# Fitting a minibinder to a cyanobacterial nucleotidyltransferase domain protein

The surface this binder covers is a patchwork of helices, strands and loops, with aromatic, aliphatic and charged side chains. It belongs to a nucleotidyltransferase domain-containing protein from Cyanophyceae.

Target sequence: MVHNPDLFRAEILQAIPNLKLLILFGSRAKGTAREHSDWDLAILSADGSELTSDPWGELGLYEKLGHILQVSSDQIDLVNLNHCSPLLKYAVALQGKVLYEAEPNLFIDFQRQAWHIYLDTAKLRAYEQEYIRRGLENLKQ

Starting minibinder, 67 residues: DILQQIAIYADDAIAFDDPELAELALSMLQRLEDNPPAIAALGPYGQEMLRRYIRRLQRYLESRRRQ

In silico complex, binder last:
Amino acid sequence: MVHNPDLFRAEILQAIPNLKLLILFGSRAKGTAREHSDWDLAILSADGSELTSDPWGELGLYEKLGHILQVSSDQIDLVNLNHCSPLLKYAVALQGKVLYEAEPNLFIDFQRQAWHIYLDTAKLRAYEQEYIRRGLENLKQ
Amino acid sequence: DILQQIAIYADDAIAFDDPELAELALSMLQRLEDNPPAIAALGPYGQEMLRRYIRRLQRYLESRRRQ
């Protein structure tokens, strides 16, 4: 996967300079992946800064990461850790393998924060799911 | 931003193997896809993200049916 760590790090610094963490999770991190399984990647930006200039922050990253990792961008699924559920942050913290860490201990710090947020927001997660369901019911005609 | 909210539930559904939530998220995205004012409001980048999430959910659900 990462055959030349120095080149990999240099490519990330050039293409995605505000990236703090790149984490592999899902079946490939667990060792249960098939040949055609998706590459589940989680990303974290520095200090809430935008990783790209597009309105969604993520679209340009599929092609950049595909190039850097030498995989098809269609096989990459991205999770932006700045914009994901506390439950998913916790899952990434438990399952994830660090592919890139801009500074030492960033992943350990993320794991601690994900655990605290997960515990603090369990009740809110239930309310958010119900809020979305009610919003869709209100859009019915 | 309704697309970002649905994306959160789509990510969760796939990560935690919850096909009922995945079906709900897919239904929500398809409703957006069938709403021309909502599609126009997304702009070209948002429209591509919508299509990516639809494809991702459909692949997940198809793989579940084969199991």
């Amino acid at each position: 996967m990462v055959h030349n760590p120095d080149l990999f790090r240099a490519e990330i610094l050039q293409a995605i300079p505000n990236l703090k963490l790149l984490i592999l999770f899902g079946s490939r991190a667990k060792g249960t992946a098939r040949e055609h399984s998706d590459w589940d990647l989680a990303i974290l930006s520095a200090d809430g800064s935008e990783l790209t200039s597009d309105p969604w922050g993520e679209l340009g990253l599929y092609e950049k990461l595909g190039h850097i990792l030498q995989v098809s961008s269609d096989q990459i699924d991205l999770v932006n850790l700045n914009h994901c559920s506390p439950l998913l942050k916790y899952a990434v913290a438990l399952q994830g393998k660090v592919l890139y860490e801009a500074e030492p201990n960033l992943f350990i710090d993320f794991q601690r924060q994900a655990w605290h947020i997960y515990l603090d927001t369990a009740k809110l997660r239930a309310y958010e799911q119900e809020y979305i369901r009610r919003g869709l019911e209100n859009l019915k005609q | 931003d309704i697309l970002q909210q649905i994306a959160i539930y789509a990510d969760d559904a796939i990560a935690f193997d919850d096909p009922e939530l995945a079906e709900l998220a897919l239904s929500m995205l398809q409703r957006l896809e069938d709403n021309p004012p909502a599609i126009a409001a997304l702009g070209p980048y948002g429209q591509e993200m919508l299509r990516r999430y639809i494809r991702r959910l459909q692949r997940y659900l198809e793989s579940r049916r084969r199991q």

All structures and binding effects here are computed, not measured. Each variant makes one change to the current lead, the best design so far, and is compared with it.

## 1. M49Y

Problem: How does M49Y affect the bound state?

Solution: Its predicted stability is about the same. A rigid ring replaces flexible methionine in binder helix 4, but neither design docks reliably enough to assign contacts. The starting design remains the current lead.

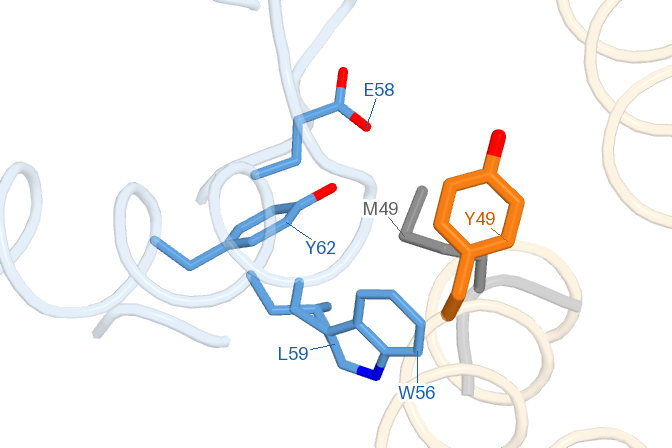
M49Y, with the old side chain gray, the new one orange, and target Trp56, Glu58, Leu59 and Tyr62 blue. Dashes in these pictures mark polar contacts in a single prediction; the text counts only contacts that most of the models share.

## 2. F16H

Problem: Does F16H undermine the current lead?

Solution: Yes, predicted binding weakens. Histidine keeps a ring in binder helix 1 but is more polar. The position may need hydrophobicity, though neither placement is certain enough to tell.

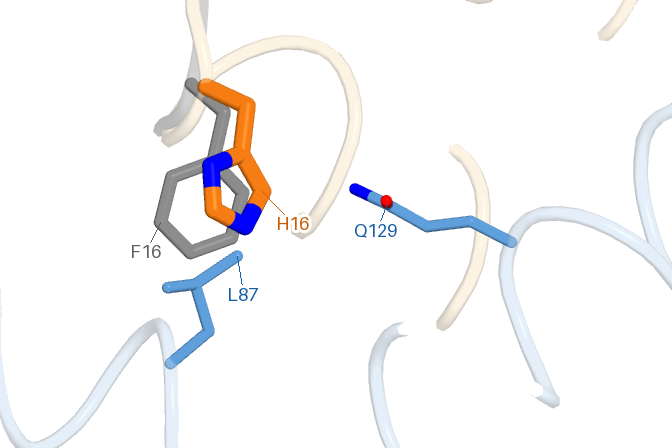
F16H with target Leu87 and Gln129, the old binder overlaid on the new pose.

## 3. L3T

Problem: How does L3T rate as a change to binding?

Solution: It is predicted to be harmful. Threonine is shorter, more polar and less helix-friendly than leucine. Any of these could matter in binder helix 1, but the docking remains unresolved.

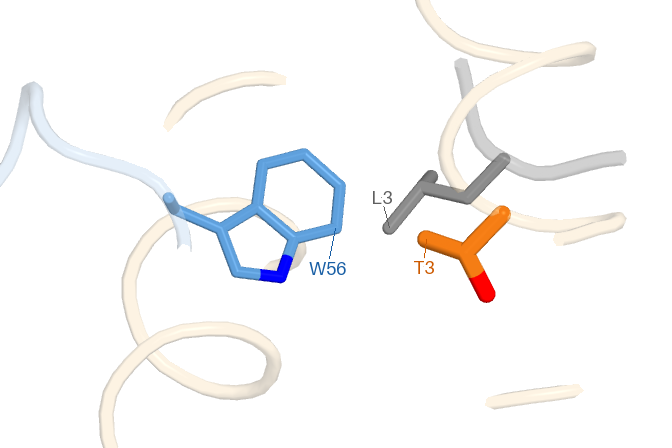
L3T with target Trp56.

## 4. R59Y

Problem: Is binding up, down or flat after R59Y?

Solution: Down, by prediction. Binder helix 4 trades a positive charge for an aromatic ring. Without a dependable pose for either design, no particular contact can be blamed.

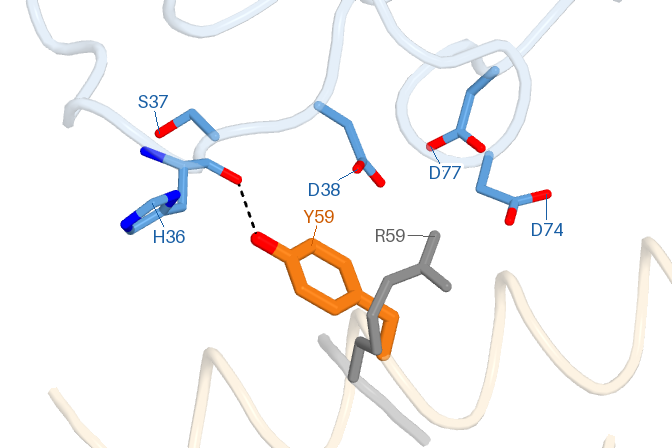
R59Y with target Asp38, Asp74 and Asp77.

## 5. Y9S

Problem: Is Y9S bad news for binding?

Solution: No, the prediction is roughly neutral. Binder helix 1 loses a large ring, but with both placements uncertain, this says little about its value in a settled interface.

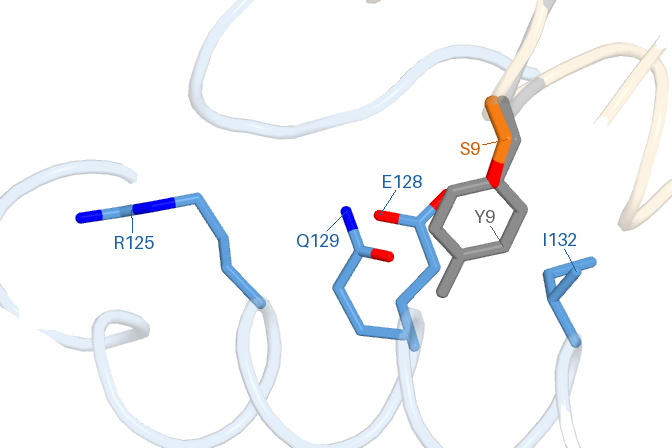
Y9S with target Arg125, Glu128, Gln129 and Ile132.

## 6. R59K

Problem: Is binding lost with R59K?

Solution: No, it is modelled as about equal, again without reliable contacts. Since lysine is tolerated where tyrosine is not, binder position 59 may prefer a flexible, positive side chain.

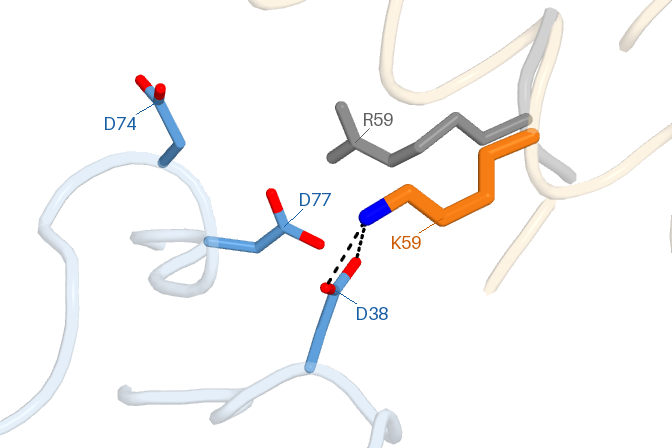
R59K with target Asp38, Asp74 and Asp77.

## 7. I8T

Problem: What does I8T do to the bound state?

Solution: It is predicted to destabilise it. Threonine keeps isoleucine's branching in binder helix 1 but offers less nonpolar surface. That loss is a tentative explanation, as neither design docks convincingly.

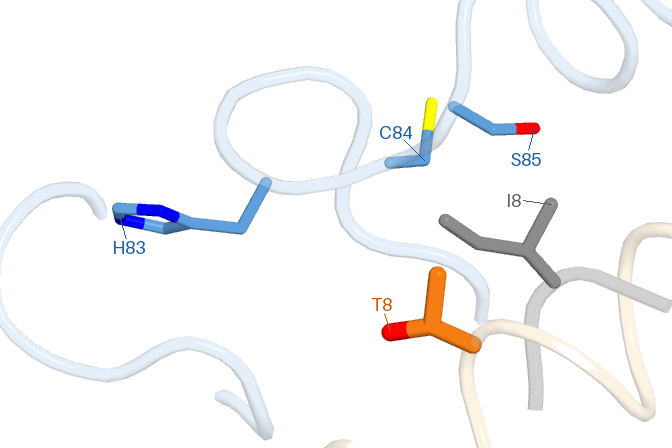
I8T with target His83, Cys84 and Ser85.

## 8. Q4R

Problem: Does Q4R set the current lead back?

Solution: No, it improves predicted binding. A credible pose emerges where glutamine gives none. From binder helix 1, Arg4 forms a salt bridge with target Glu58, hydrogen-bonds to the backbone of Pro55, and lies against Trp56 and His83. Its reach and charge plausibly anchor the helix. Q4R is carried forward.

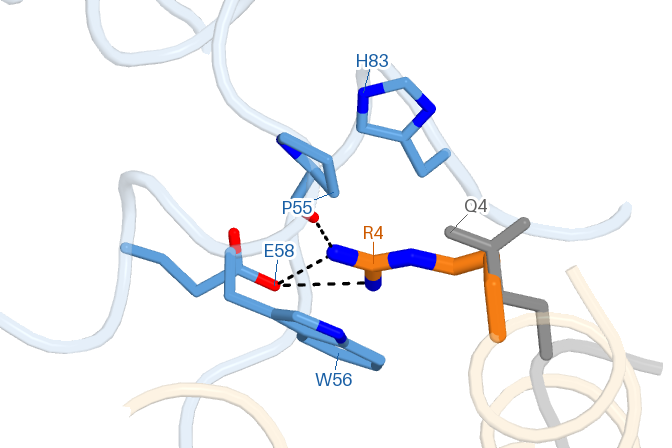
Q4R with target Pro55, Trp56, Glu58 and His83.

## 9. I8R

Problem: How would you rate I8R for binding?

Solution: Harmful, the calculation suggests. Binder Ile8 only grazes target His83 and Ser85, yet with arginine the docking becomes uncertain again. Threonine also fares worse, suggesting that this position favors a nonpolar side chain.

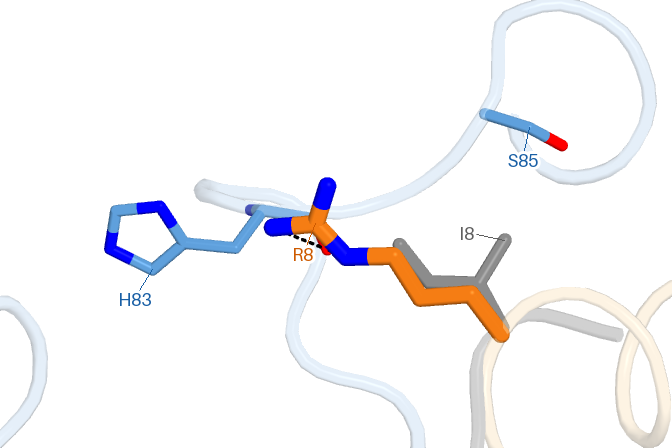
I8R with target His83 and Ser85.

## 10. A7S

Problem: Does binding rise, fall or stay flat with A7S?

Solution: It stays about flat in the model. In binder helix 1, alanine and serine both just brush target Trp56, and the added hydroxyl finds no evident partner. The current lead keeps Ala7.

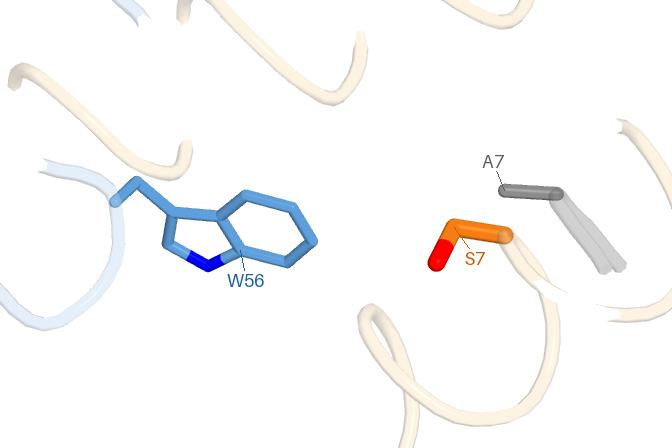
A7S with target Trp56.

## 11. R31Y

Problem: Does R31Y spell trouble for binding?

Solution: Yes, predicted binding suffers. Arg31 in binder helix 2 hydrogen-bonds to the backbone of target Leu139, whereas tyrosine makes no lasting contact. The stiffer ring probably cannot present a donor in the same place.

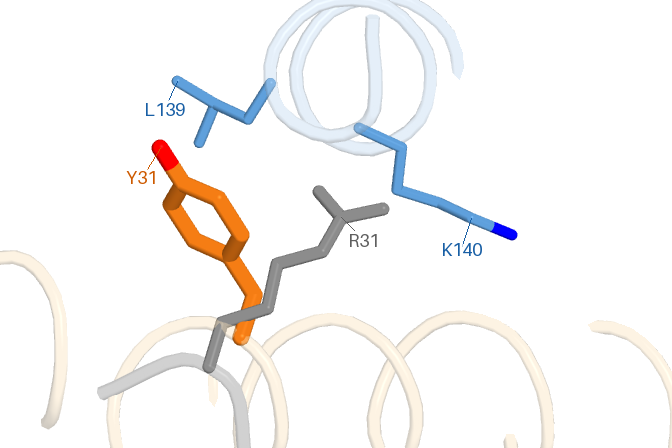
R31Y with target Leu139 and Lys140.

## 12. Y9M

Problem: Does Y9M cost any binding?

Solution: Yes, computed binding declines. Binder Tyr9 rests against target Ile132, and methionine holds no consistent contact. The ring may matter only once the binder is anchored, which would explain why Y9S is neutral in the starting design.

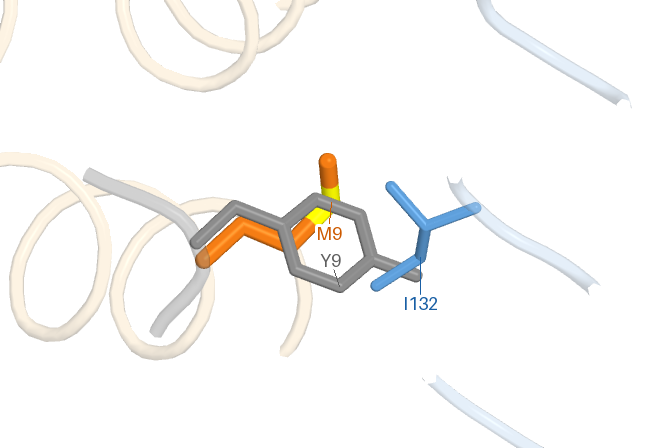
Y9M with target Ile132.

## 13. Y45N

Problem: How does the bound state respond to Y45N?

Solution: It is predicted to be stabilised. Both tyrosine and the smaller, polar asparagine in binder helix 4 sit against target Leu59, so the contacts do not explain the gain. The current lead becomes Q4R+Y45N.

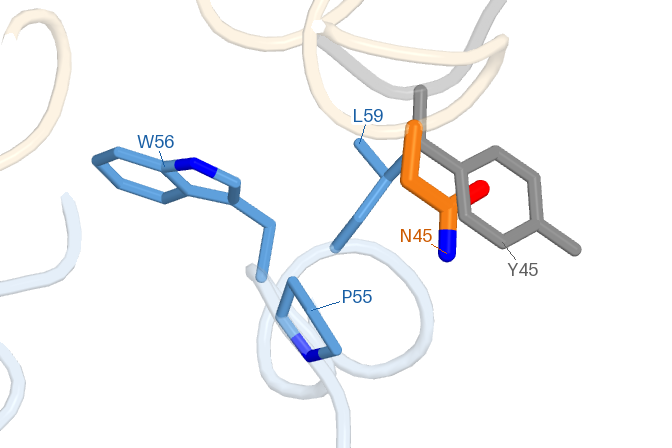
Y45N with target Pro55, Trp56 and Leu59.

## 14. R31M

Problem: Does R31M undercut what the current lead does well?

Solution: Yes, modelled binding is poorer. Binder Arg31 now only skims target Leu139, as does methionine, and new packing between binder Met28 and target Leu136 does not compensate. Both replacements at position 31 remove a positive charge, which may matter, though these contacts leave the cause open.

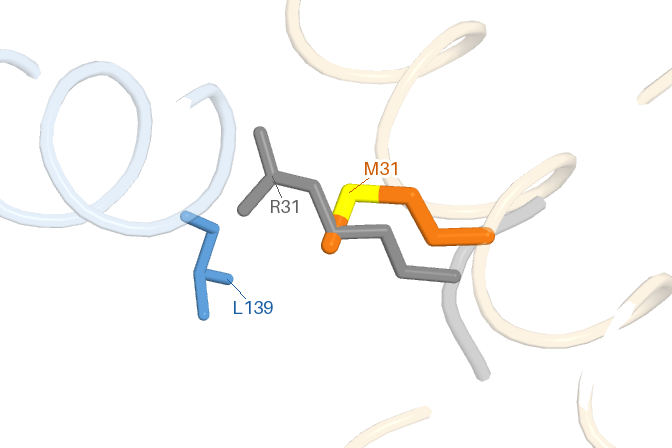
R31M with target Leu139.

## 15. A15Y

Problem: What is your verdict on A15Y?

Solution: It is expected to benefit binding. Ala15 in binder helix 1 scarcely reaches target Leu88. Tyrosine nestles among target Phe25, Asp40, Val79 and Leu88 and hydrogen-bonds to Asp40. Filling this largely hydrophobic site while meeting its acidic residue apparently outweighs the lost packing of binder Asp11 on target Val79. A15Y joins the current lead.

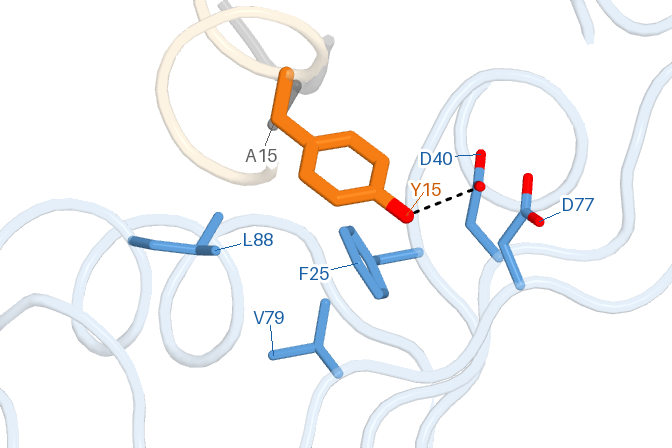
A15Y with target Phe25, Asp40, Val79 and Leu88.

## 16. R56Y

Problem: Which way, if any, does binding move after R56Y?

Solution: Down, in the prediction. Arg56 in binder helix 4 both touches target Asp77 and forms a salt bridge with it, while tyrosine keeps only the packing. Elsewhere, binder Arg4 regains its hydrogen bond to target Pro55, and binder Tyr9 and Leu24 pick up target Ile132 and Lys140, respectively. Binder Tyr53 leaves target Trp56. Losing positive charge beside an aspartate is a plausible cause of the decline.

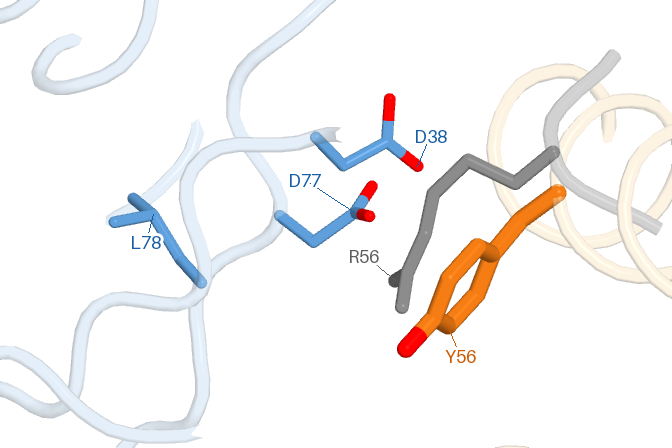
R56Y with target Asp38, Asp77 and Leu78.

## 17. R52A

Problem: Is R52A bad for binding?

Solution: Yes, predicted binding suffers greatly. Arg52 in binder helix 4 leans on target Tyr62, while alanine has no stable contact. Binder Met49 and Tyr53 also lose target Tyr62 and Trp56, respectively. New packing by binder Tyr9 and Leu21 on target Ile132, and binder Leu24 on target Leu136, falls well short of compensating. The long arginine may brace this whole side of the interface.

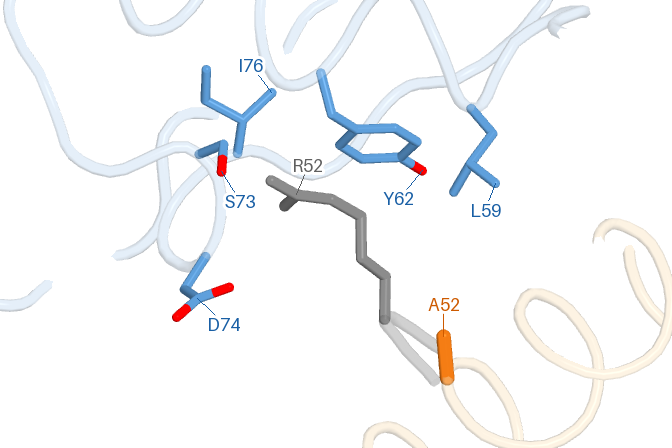
R52A with target Leu59, Tyr62, Ser73, Asp74 and Ile76.

## 18. R56K

Problem: Is any binding given up with R56K?

Solution: No, a gain is predicted, and the change is kept. Lysine stays against target Asp77 without arginine's salt bridge. Binder Arg4 recovers its hydrogen bond to target Pro55, binder Tyr9 and Leu24 gain target Ile132 and Leu136, respectively, and binder Tyr53 loses target Trp56. Most of these shifts also accompany R56Y, so they hardly explain the gain alone. Retained charge and the different seating of binder Leu24 may contribute, while the salt bridge itself appears dispensable.

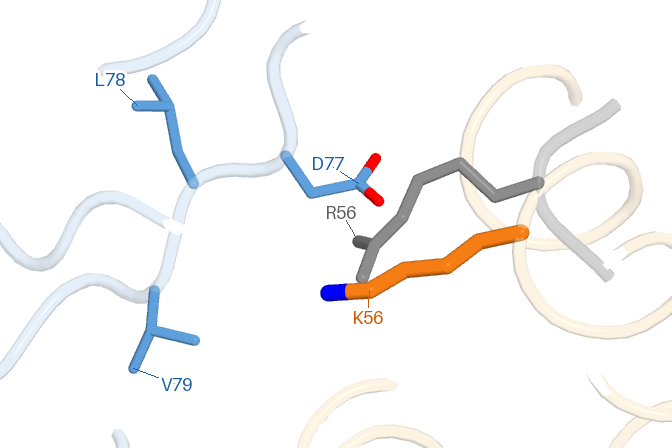
R56K with target Asp77, Leu78 and Val79.

## The resulting design

The best design is Q4R+A15Y+Y45N+R56K. It has a confidently modelled interface and is predicted to bind far better than the start.

Final sequence: DILRQIAIYADDAIYFDDPELAELALSMLQRLEDNPPAIAALGPNGQEMLRRYIRKLQRYLESRRRQ

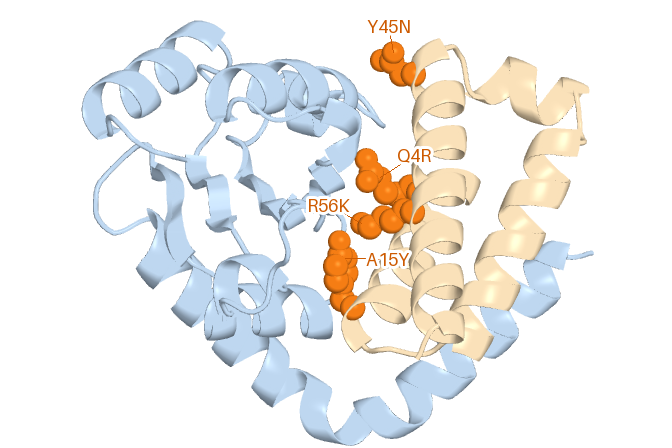
The final complex, with the target pale blue, the binder pale orange and side chains that differ from the start as orange spheres.

## What this target wants

In binder helix 1, the predictions favor arginine at position 4, reaching target Glu58 and Pro55, and tyrosine at 15, filling the site by target Phe25 and Asp40. They also favor keeping nonpolar or aromatic residues nearby. In the final model, binder Leu3 meets target Trp56, Ile8 meets the target's His83 loop, Tyr9 meets target Ile132 and Leu136, and Phe16 meets target Leu87, Leu88 and Ala91.

In binder helix 2, they favor Arg31, which ends up hydrogen-bonded to the backbone of target Lys140. Binder Leu21, Leu24 and Met28 line the same target helix, though no variant tests them.

In binder helix 4, they strongly favor keeping Arg52 against target Tyr62. They also prefer asparagine to tyrosine at 45, and positive residues facing the target's aspartates: Lys56 beside target Asp77, and Arg59 bridging target Asp38 and Asp77.

The predictions count against the polar replacements tried at binder positions 3, 8 and 16, methionine at 9, the uncharged replacements at 31, 56 and 59, and above all trimming position 52 to alanine.